The target is the N-terminal domain of an archaeal TrmB-like transcription regulator.

Target sequence: MVSMEQVENDMARELMVSMDVIKVYMLLIRKGMLNAREIADELKIDISKVNDALSNLLRDGACIEINGRYEALNPRFAVTNMYRMLCLRMNREVKRNERIDGIASILEKVYDDARR

Starting binder sequence: MKRKLKNKSSPNDDDLFDLIDKLLDFVEKIRKDPSDVDIDEVVELIEEFDQGDDLGREIRYNFAKIIKNNNKDFLEKIIEKLEKKENYLEFLQ

Structures and outcomes alike are computed here, not measured, so everything said about binding rests on prediction.

### Trial 1: Phe63Arg

The first swap replaces Phe63, in the binder's fourth helix, with arginine. In the starting design, which is also the first working design, this phenylalanine only grazes the target's Phe77. The new design ranks lower, and the working design stays as it was. With Arg63 in place, the prediction no longer settles on a confident placement of the binder. Losing so slight a contact hardly explains this by itself; a likely contributor is the exchange of a large nonpolar ring for a charged chain close to the target's Phe77.

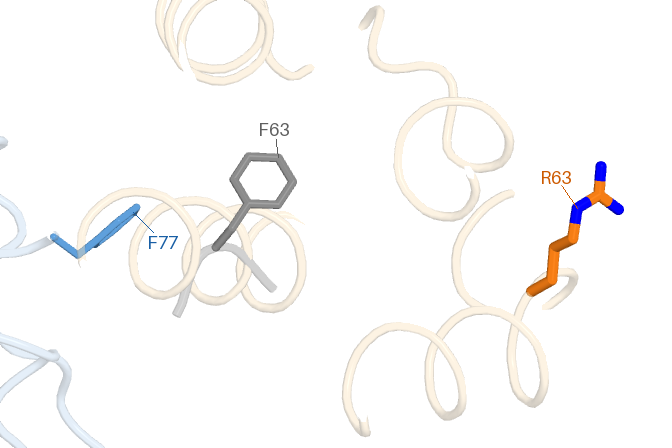
Phe63Arg beside the target's Phe77, with the variant laid onto the earlier pose; the old side chain is gray, the new one orange and the target's residues blue. The close-ups each come from a single predicted structure, whose polar contacts are dashed; some don't hold up in repeat predictions, and the text doesn't count them.

### Trial 2: Lys65Phe

Lys65 also lies in the binder's fourth helix. It does two jobs in the working design: its chain rests against the target's Ile64, and its positive charge forms a salt bridge with the target's Glu71. The swap to phenylalanine has a negative predicted effect and is not kept. No confident placement emerges for the new design. Phenylalanine could in principle still cover Ile64, but it cannot answer the charge of Glu71, and that loss probably counts against it.

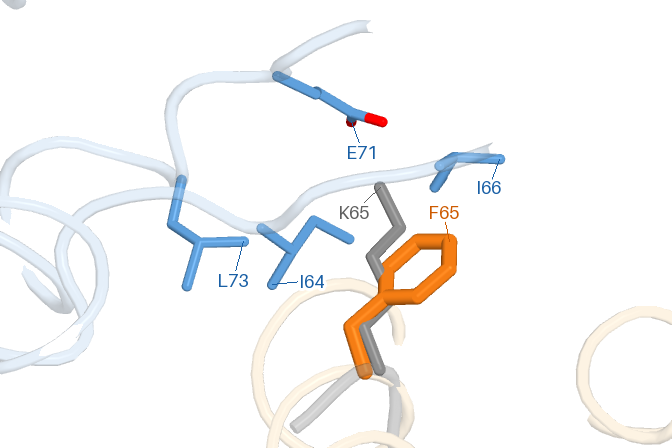
Lys65Phe near the target's Ile64, Ile66, Glu71 and Leu73, with the variant laid onto the earlier pose.

### Trial 3: Asn62Asp

Asn62 sits near the middle of the contact made by the binder's fourth helix. It packs against the target's Leu73, Asn74 and Phe77, and its side chain hydrogen-bonds to the backbone of Asn74. Changing it to aspartate adds a negative charge at nearly the same size. The design ranks higher and becomes the working design. Asp62 keeps the hydrogen bond and the packing on Leu73 and Phe77, but not the packing on Asn74. Elsewhere, the binder's Asp13 now lies against the target's Arg96, though near the like-charged Asp101, and the binder's Phe17 reaches the target's Val94. The contacts at position 62 scarcely change, so they do not explain the gain.

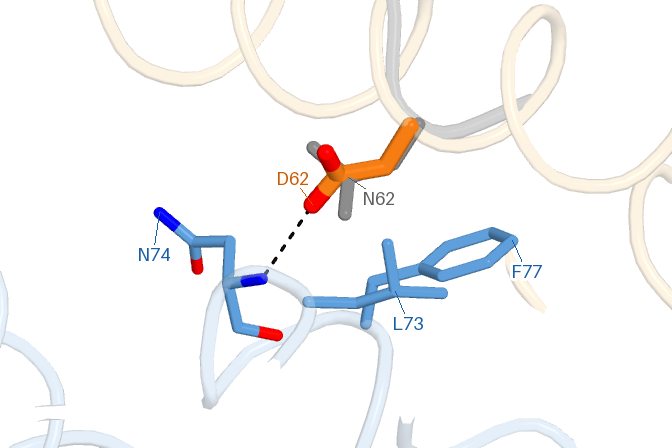
Asn62Asp with the target's Leu73, Asn74 and Phe77.

### Trial 4: Ile59Asp

One turn earlier in the same helix, the binder's Ile59 packs against the target's Phe77. This swap puts an aspartate there. The design ranks far lower, and the working design is unchanged. The prediction finds no placement it can trust. The likely reason is polarity: a short, charged side chain is a poor replacement for a branched nonpolar one against an aromatic ring.

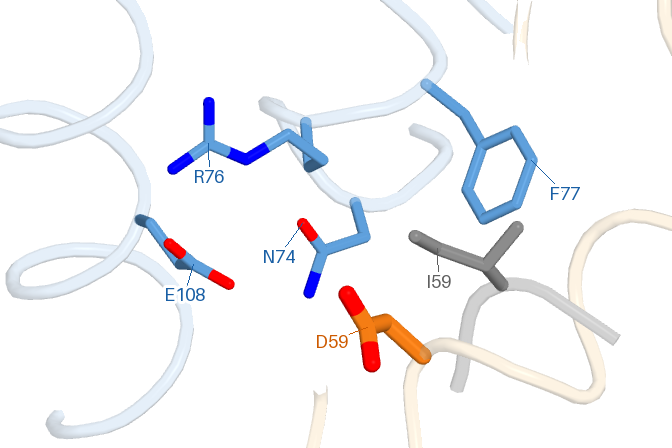
Ile59Asp with the target's Asn74, Arg76, Phe77 and Glu108.

### Trial 5: Glu28Ser

Glu28 lies towards the end of the interface along the binder's second helix, where it makes only marginal contact with the target's Arg84. Serine is smaller and uncharged. The predicted effect is neutral, and the swap is not carried forward. Ser28 touches Arg84 as lightly as the glutamate did. Since the original side chain was hardly engaged, there was probably little to lose.

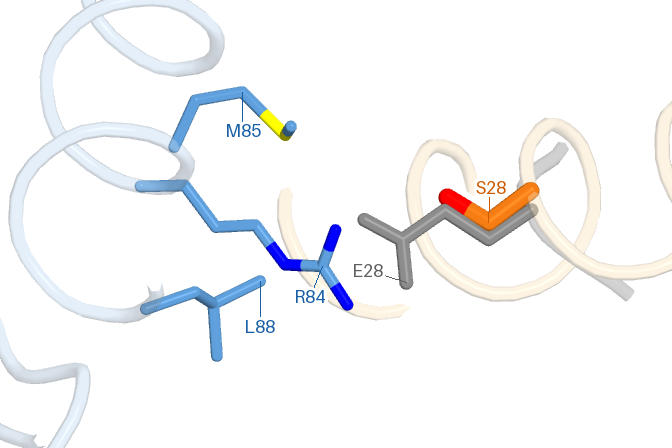
Glu28Ser with the target's Arg84, Met85 and Leu88.

### Trial 6: Leu55Gln

Leu55, near the start of the binder's fourth helix, packs against the target's Arg76. Glutamine is similar in size but polar. The design ranks lower, so the working design stands. Gln55 gives up the packing on Arg76 and gains a hydrogen bond to the target's Glu108. That new bond apparently does not repay the loss of a nonpolar side chain lying along the arginine.

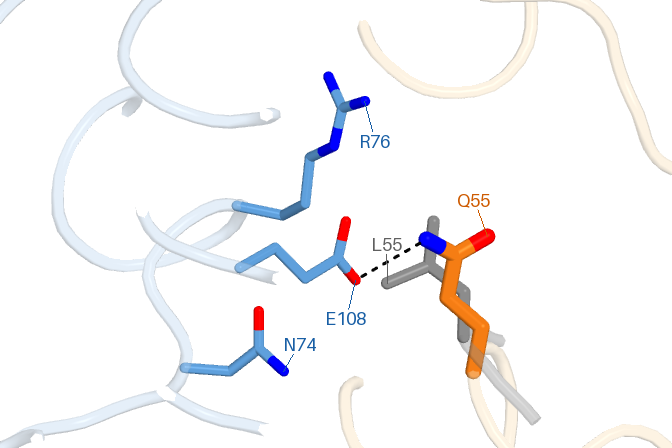
Leu55Gln with the target's Asn74, Arg76 and Glu108.

### Trial 7: Glu28Ile and Ile59Val

Two swaps come together here. Glu28, which grazes the target's Arg84, becomes isoleucine, and Ile59, which packs on the target's Phe77, becomes the slightly smaller valine. The predicted effect is strongly negative, and neither swap is kept. The binder loses its confident placement altogether. Valine keeps the nonpolar character of position 59 but fills less space, while isoleucine brings a greasy side chain to a position beside an arginine. Either could be harmful, and this design cannot separate them.

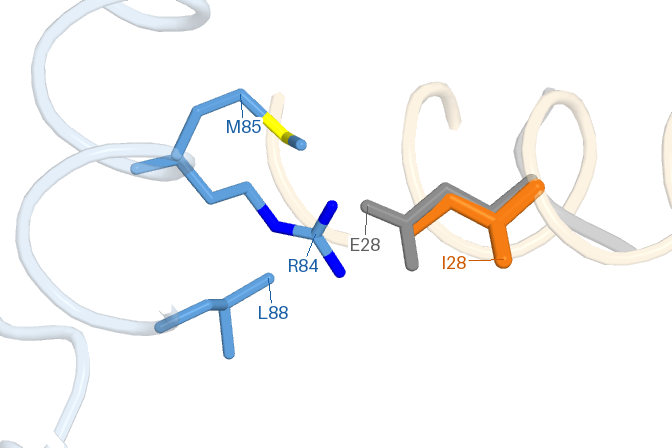
Glu28Ile near the target's Arg84, Met85 and Leu88, with the variant laid onto the earlier pose.

### Trial 8: Leu24Gly and Asn69Gln

Leu24, in the binder's second helix, packs against the target's Phe77, Thr80, Asn81 and Arg84. Asn69, late in the fourth helix, packs on the target's Ile64, and its side chain hydrogen-bonds to the backbone of Glu65. The first becomes glycine, the second glutamine. The design ranks far higher, and both swaps enter the working design. Gly24 keeps only a faint touch on Arg84, whereas Gln69 preserves both of the old contacts. Elsewhere, the binder's Asp13 leaves the target's Arg96 for a salt bridge with Arg76, its Asp21 packs on Arg84, and its Arg31 hydrogen-bonds to the backbone of Leu58. The size of the gain is surprising given how much contact Leu24 gives up; the contacts do not settle it, and the credit cannot be divided between the two swaps.

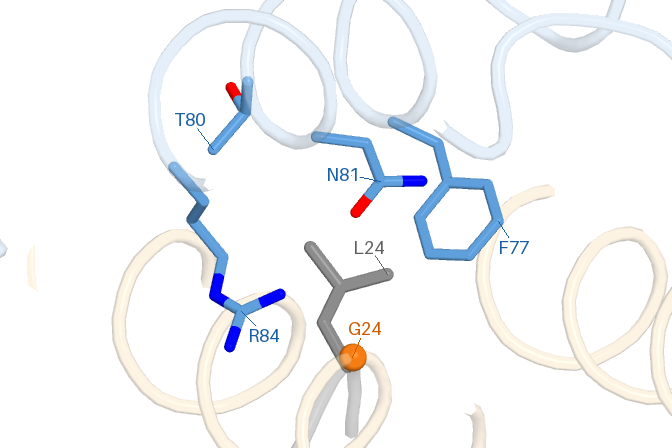
Leu24Gly with the target's Phe77, Thr80, Asn81 and Arg84.

### Trial 9: Glu58Asp

Glu58, in the binder's fourth helix, hydrogen-bonds to the target's Asn74 but also sits near Asp112, which carries the same charge. Aspartate keeps the acid on a shorter chain. The predicted effect is positive, and this becomes the working design. Asp58 retains the hydrogen bond and now packs on Asn74 as well, with Asp112 still close. The binder's Leu16 gains packing on the target's Arg76, while Asp13 loses its salt bridge there and Arg31 loses its hydrogen bonds to the backbones of Leu58 and Arg59. The shorter acid may simply fit more snugly against Asn74.

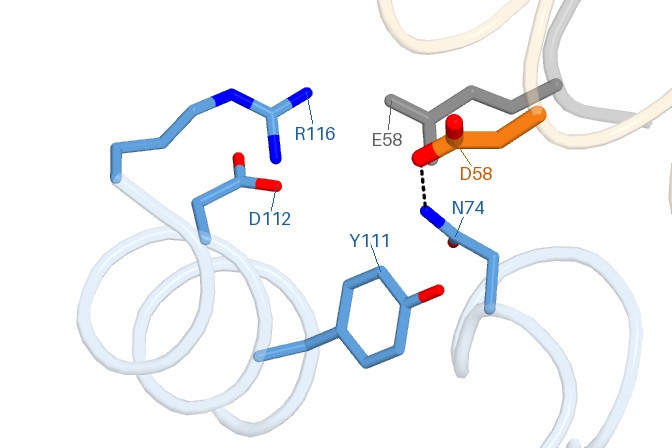
Glu58Asp with the target's Asn74, Tyr111, Asp112 and Arg116.

### Trial 10: Gly24Met and Asp54Lys

This pair returns a large nonpolar side chain to position 24, where Gly24 barely meets the target's Arg84, and reverses the charge of Asp54, at the start of the binder's fourth helix, which packs on and forms a salt bridge with the target's Arg116. The design ranks level with the working design, which is retained. Met24 packs on the target's Phe77, Asn81 and Arg84, and Lys54 exchanges Arg116 for a salt bridge with Asp112. Against this, the binder's Leu16 and Ile20 lose packing on Arg76, and Asp21 loses packing on Arg84. Gains and losses may cancel, but the two swaps cannot be judged separately.

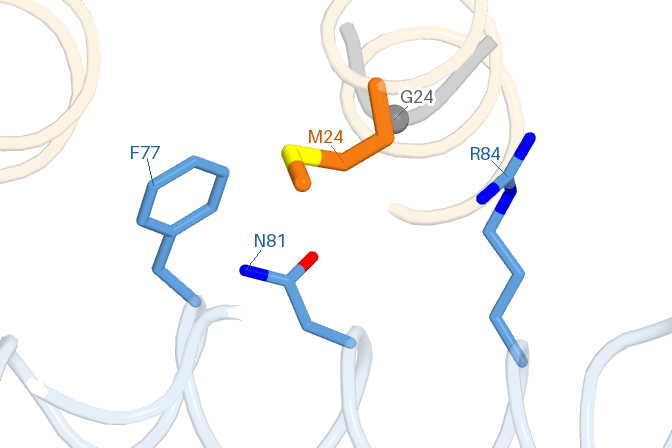
Gly24Met with the target's Phe77, Asn81 and Arg84.

### Trial 11: Glu28Asp

Position 28 is revisited with a shorter acid. In the working design the binder's Glu28 makes only a light contact with the target's Met85. The swap leaves the ranking essentially unchanged, and it is not adopted. Asp28 forms a salt bridge with the target's Arg84, and the binder's Arg31 hydrogen-bonds to the backbone of Arg59. Even a well-matched pair of charges seems to add little at this position.

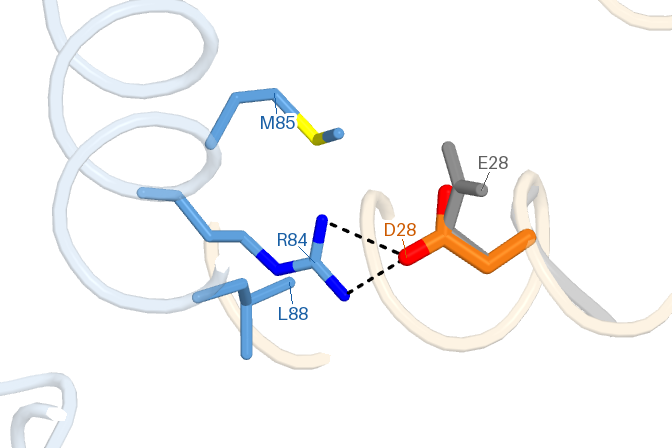
Glu28Asp with the target's Arg84, Met85 and Leu88.

### Trial 12: Leu23Phe and Gln69Gly

The binder's Leu23, in the second helix, packs on the target's Phe77. Gln69, in the fourth, packs on Ile64 and hydrogen-bonds through its side chain to the backbone of Glu65. They become phenylalanine and glycine. The design ranks far lower and is set aside. Phe23 still packs on Phe77, but Gly69 has no side chain to hold the old contacts and only brushes the target's Ile66. The whole binder shifts: Asp14 loses its salt bridge with the target's Arg96, and Leu16 and Ile20 come away from Arg76. Lost anchoring at position 69 and a bulkier ring at 23 are both plausible causes, and neither is isolated.

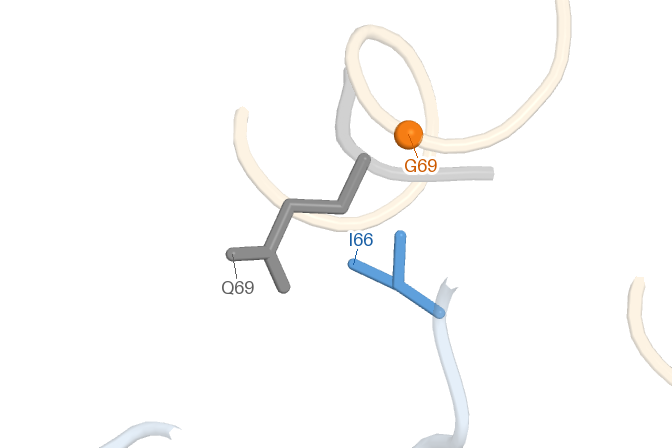
Gln69Gly near the target's Ile66, with the old binder laid onto the new pose.

### Trial 13: Ile66Leu

Ile66, in the binder's fourth helix, packs on the target's Leu73 and Phe77. Leucine has the same size and polarity but a different branching. The predicted effect is negligible, and the working design keeps its isoleucine. Leu66 spreads its contact to the target's Gly61 and Ile64 as well, while the binder's Asp25 loses a salt bridge with Arg84 and its Ile59 loses packing on Phe77. The wider local contact may be offset by those losses.

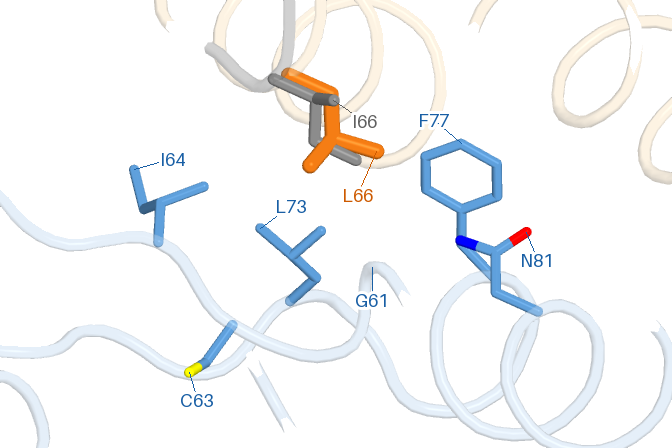
Ile66Leu with the target's Gly61, Cys63, Ile64, Leu73, Phe77 and Asn81.

### Trial 14: Ile20Lys

Ile20 lies in the middle of the binder's second helix, against the target's Arg76, Phe77 and Thr80. The swap introduces lysine. The design ranks far lower, leaving the working design in place. The prediction offers no dependable placement. Lysine brings a positive charge towards a surface that already holds Arg76 and gives up nonpolar cover for Phe77, which probably makes it unsuitable.

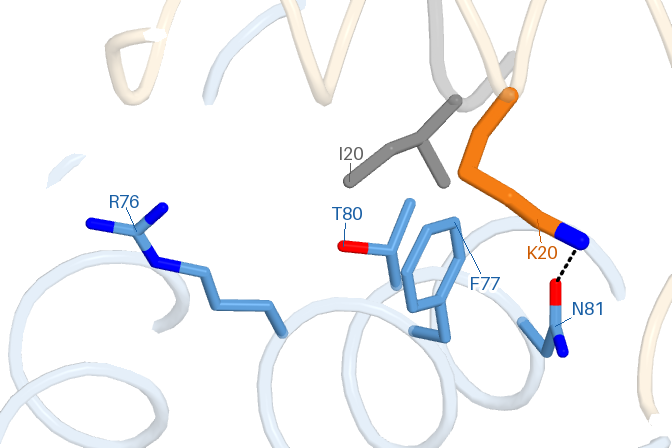
Ile20Lys with the target's Arg76, Phe77, Thr80 and Asn81.

### Trial 15: Asp62Glu

Asp62 packs on the target's Leu73 and Phe77 and hydrogen-bonds to the backbone of Asn74, despite the nearby like charge of Glu71. Glutamate lengthens the chain and keeps the charge. The predicted effect is strongly negative, and the aspartate stays. Glu62 still packs on Leu73 but hydrogen-bonds to the target's Tyr111 instead, losing both Phe77 and the backbone of Asn74. The binder's Ile20 and Leu55 also lose contacts, with Arg76 and Glu108 respectively. The added length probably does not suit this closely packed spot.

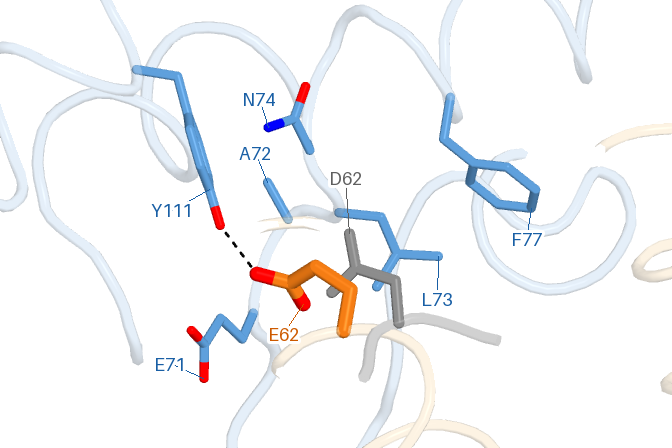
Asp62Glu with the target's Glu71, Ala72, Leu73, Asn74, Phe77 and Tyr111.

### Trial 16: Asp13Glu

Asp13, near the start of the binder's second helix, packs on and forms a salt bridge with the target's Arg96, close to the like-charged Asp101. The swap to glutamate ranks on a par with the working design and is not taken up. Glu13 still packs on Arg96 but forms its salt bridge with Arg76, and Asp101 remains near. One arginine partner has replaced another, which fits the flat result.

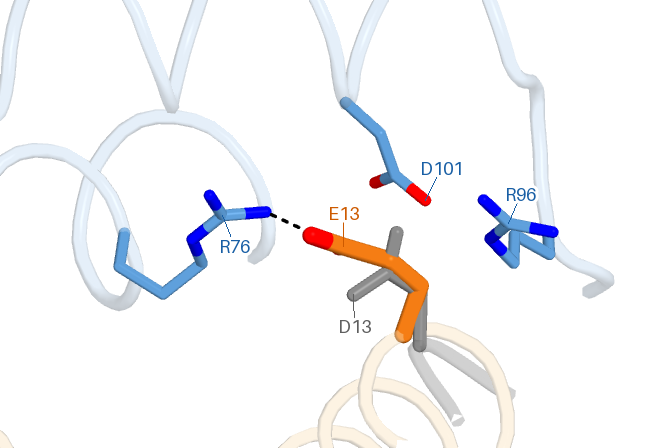
Asp13Glu with the target's Arg76, Arg96 and Asp101.

### Trial 17: Asp13Gln

The same aspartate now becomes glutamine, which removes its charge. Again there is no meaningful change in rank, and Asp13 is kept. Gln13 packs on the target's Arg96 without a salt bridge, and the unfavorable closeness to Asp101 disappears too. Losing an attraction and a repulsion together may explain why the prediction is indifferent.

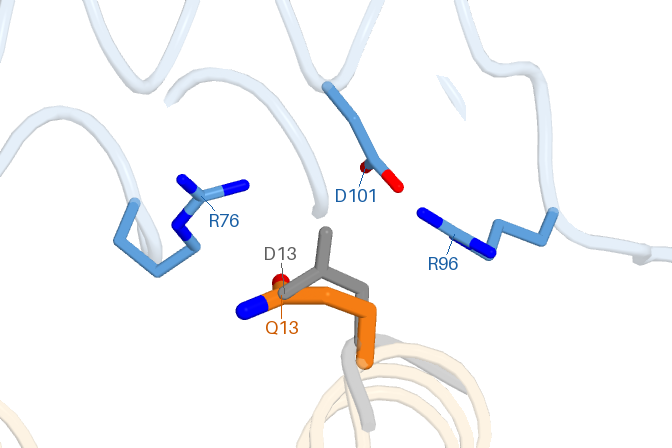
Asp13Gln with the target's Arg76, Arg96 and Asp101.

### Trial 18: Leu55Arg

Leu55 packs on the target's Arg76 and Glu108 in the working design. Arginine is longer and positively charged. The design ranks far lower and is rejected. Arg55 ends up close to Arg76, like charge against like, and its packing is gone. The binder's Leu16 and Leu23 also lose their contacts with Arg76 and Phe77, and Asp25 its salt bridge with Arg84. Repulsion between the two arginines is a likely part of the cause.

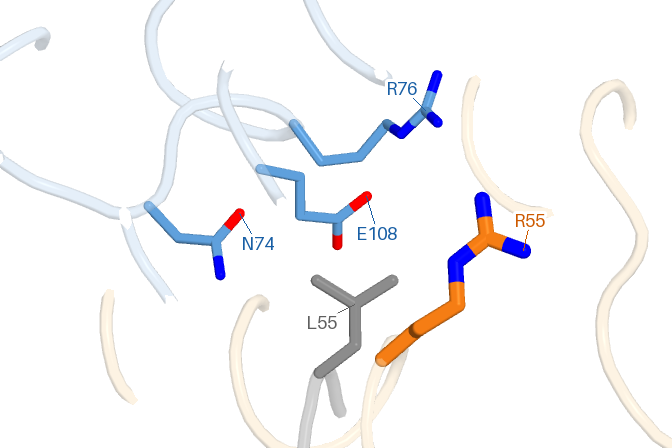
Leu55Arg with the target's Asn74, Arg76 and Glu108.

### The final design

The best design overall is the one reached with Glu58Asp. It carries Leu24Gly, Glu58Asp, Asn62Asp and Asn69Gln, ranks far higher than the starting design, and has a confidently predicted interface.

Final binder sequence: MKRKLKNKSSPNDDDLFDLIDKLGDFVEKIRKDPSDVDIDEVVELIEEFDQGDDLGRDIRYDFAKIIKQNNKDFLEKIIEKLEKKENYLEFLQ

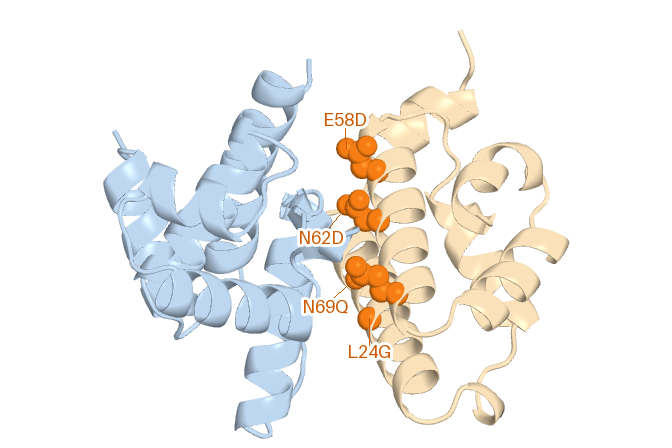
The whole final complex, with the target pale blue, the binder pale orange and the side chains that differ from the start shown as orange spheres.

### What this target wants from a binder

The predictions favor two binder helices that close around the target's Phe77, with nonpolar side chains at the center. Position 20 should stay nonpolar, since lysine there is strongly disfavored. Position 59 also calls for a nonpolar side chain: aspartate fails badly, and valine is doubtful because it was tried only alongside another swap. Position 66 accepts isoleucine or leucine equally. At position 55, leucine beside the target's Arg76 is preferred to glutamine, and much preferred to arginine.

Around this center, polar side chains need the right length as well as the right charge. Aspartate is favored at 62 over both asparagine and glutamate, and at 58 over glutamate. Lysine at 65, facing the target's Glu71, is favored over phenylalanine. Glutamine at 69 keeps a hydrogen bond to the target's backbone, and glycine there coincides with a large loss, though Leu23 changed at the same time.

Other positions are more forgiving. Position 13 tolerates aspartate, glutamate or glutamine, and position 28 tolerates glutamate, aspartate or serine. Glycine at 24 arrived with a large gain, but its own share is unknown, and methionine there, paired with another swap, made no difference.

What to avoid is a charge set against Phe77, a positive charge brought up to Arg76, and the assumption that one more contact or salt bridge must improve the predicted binding.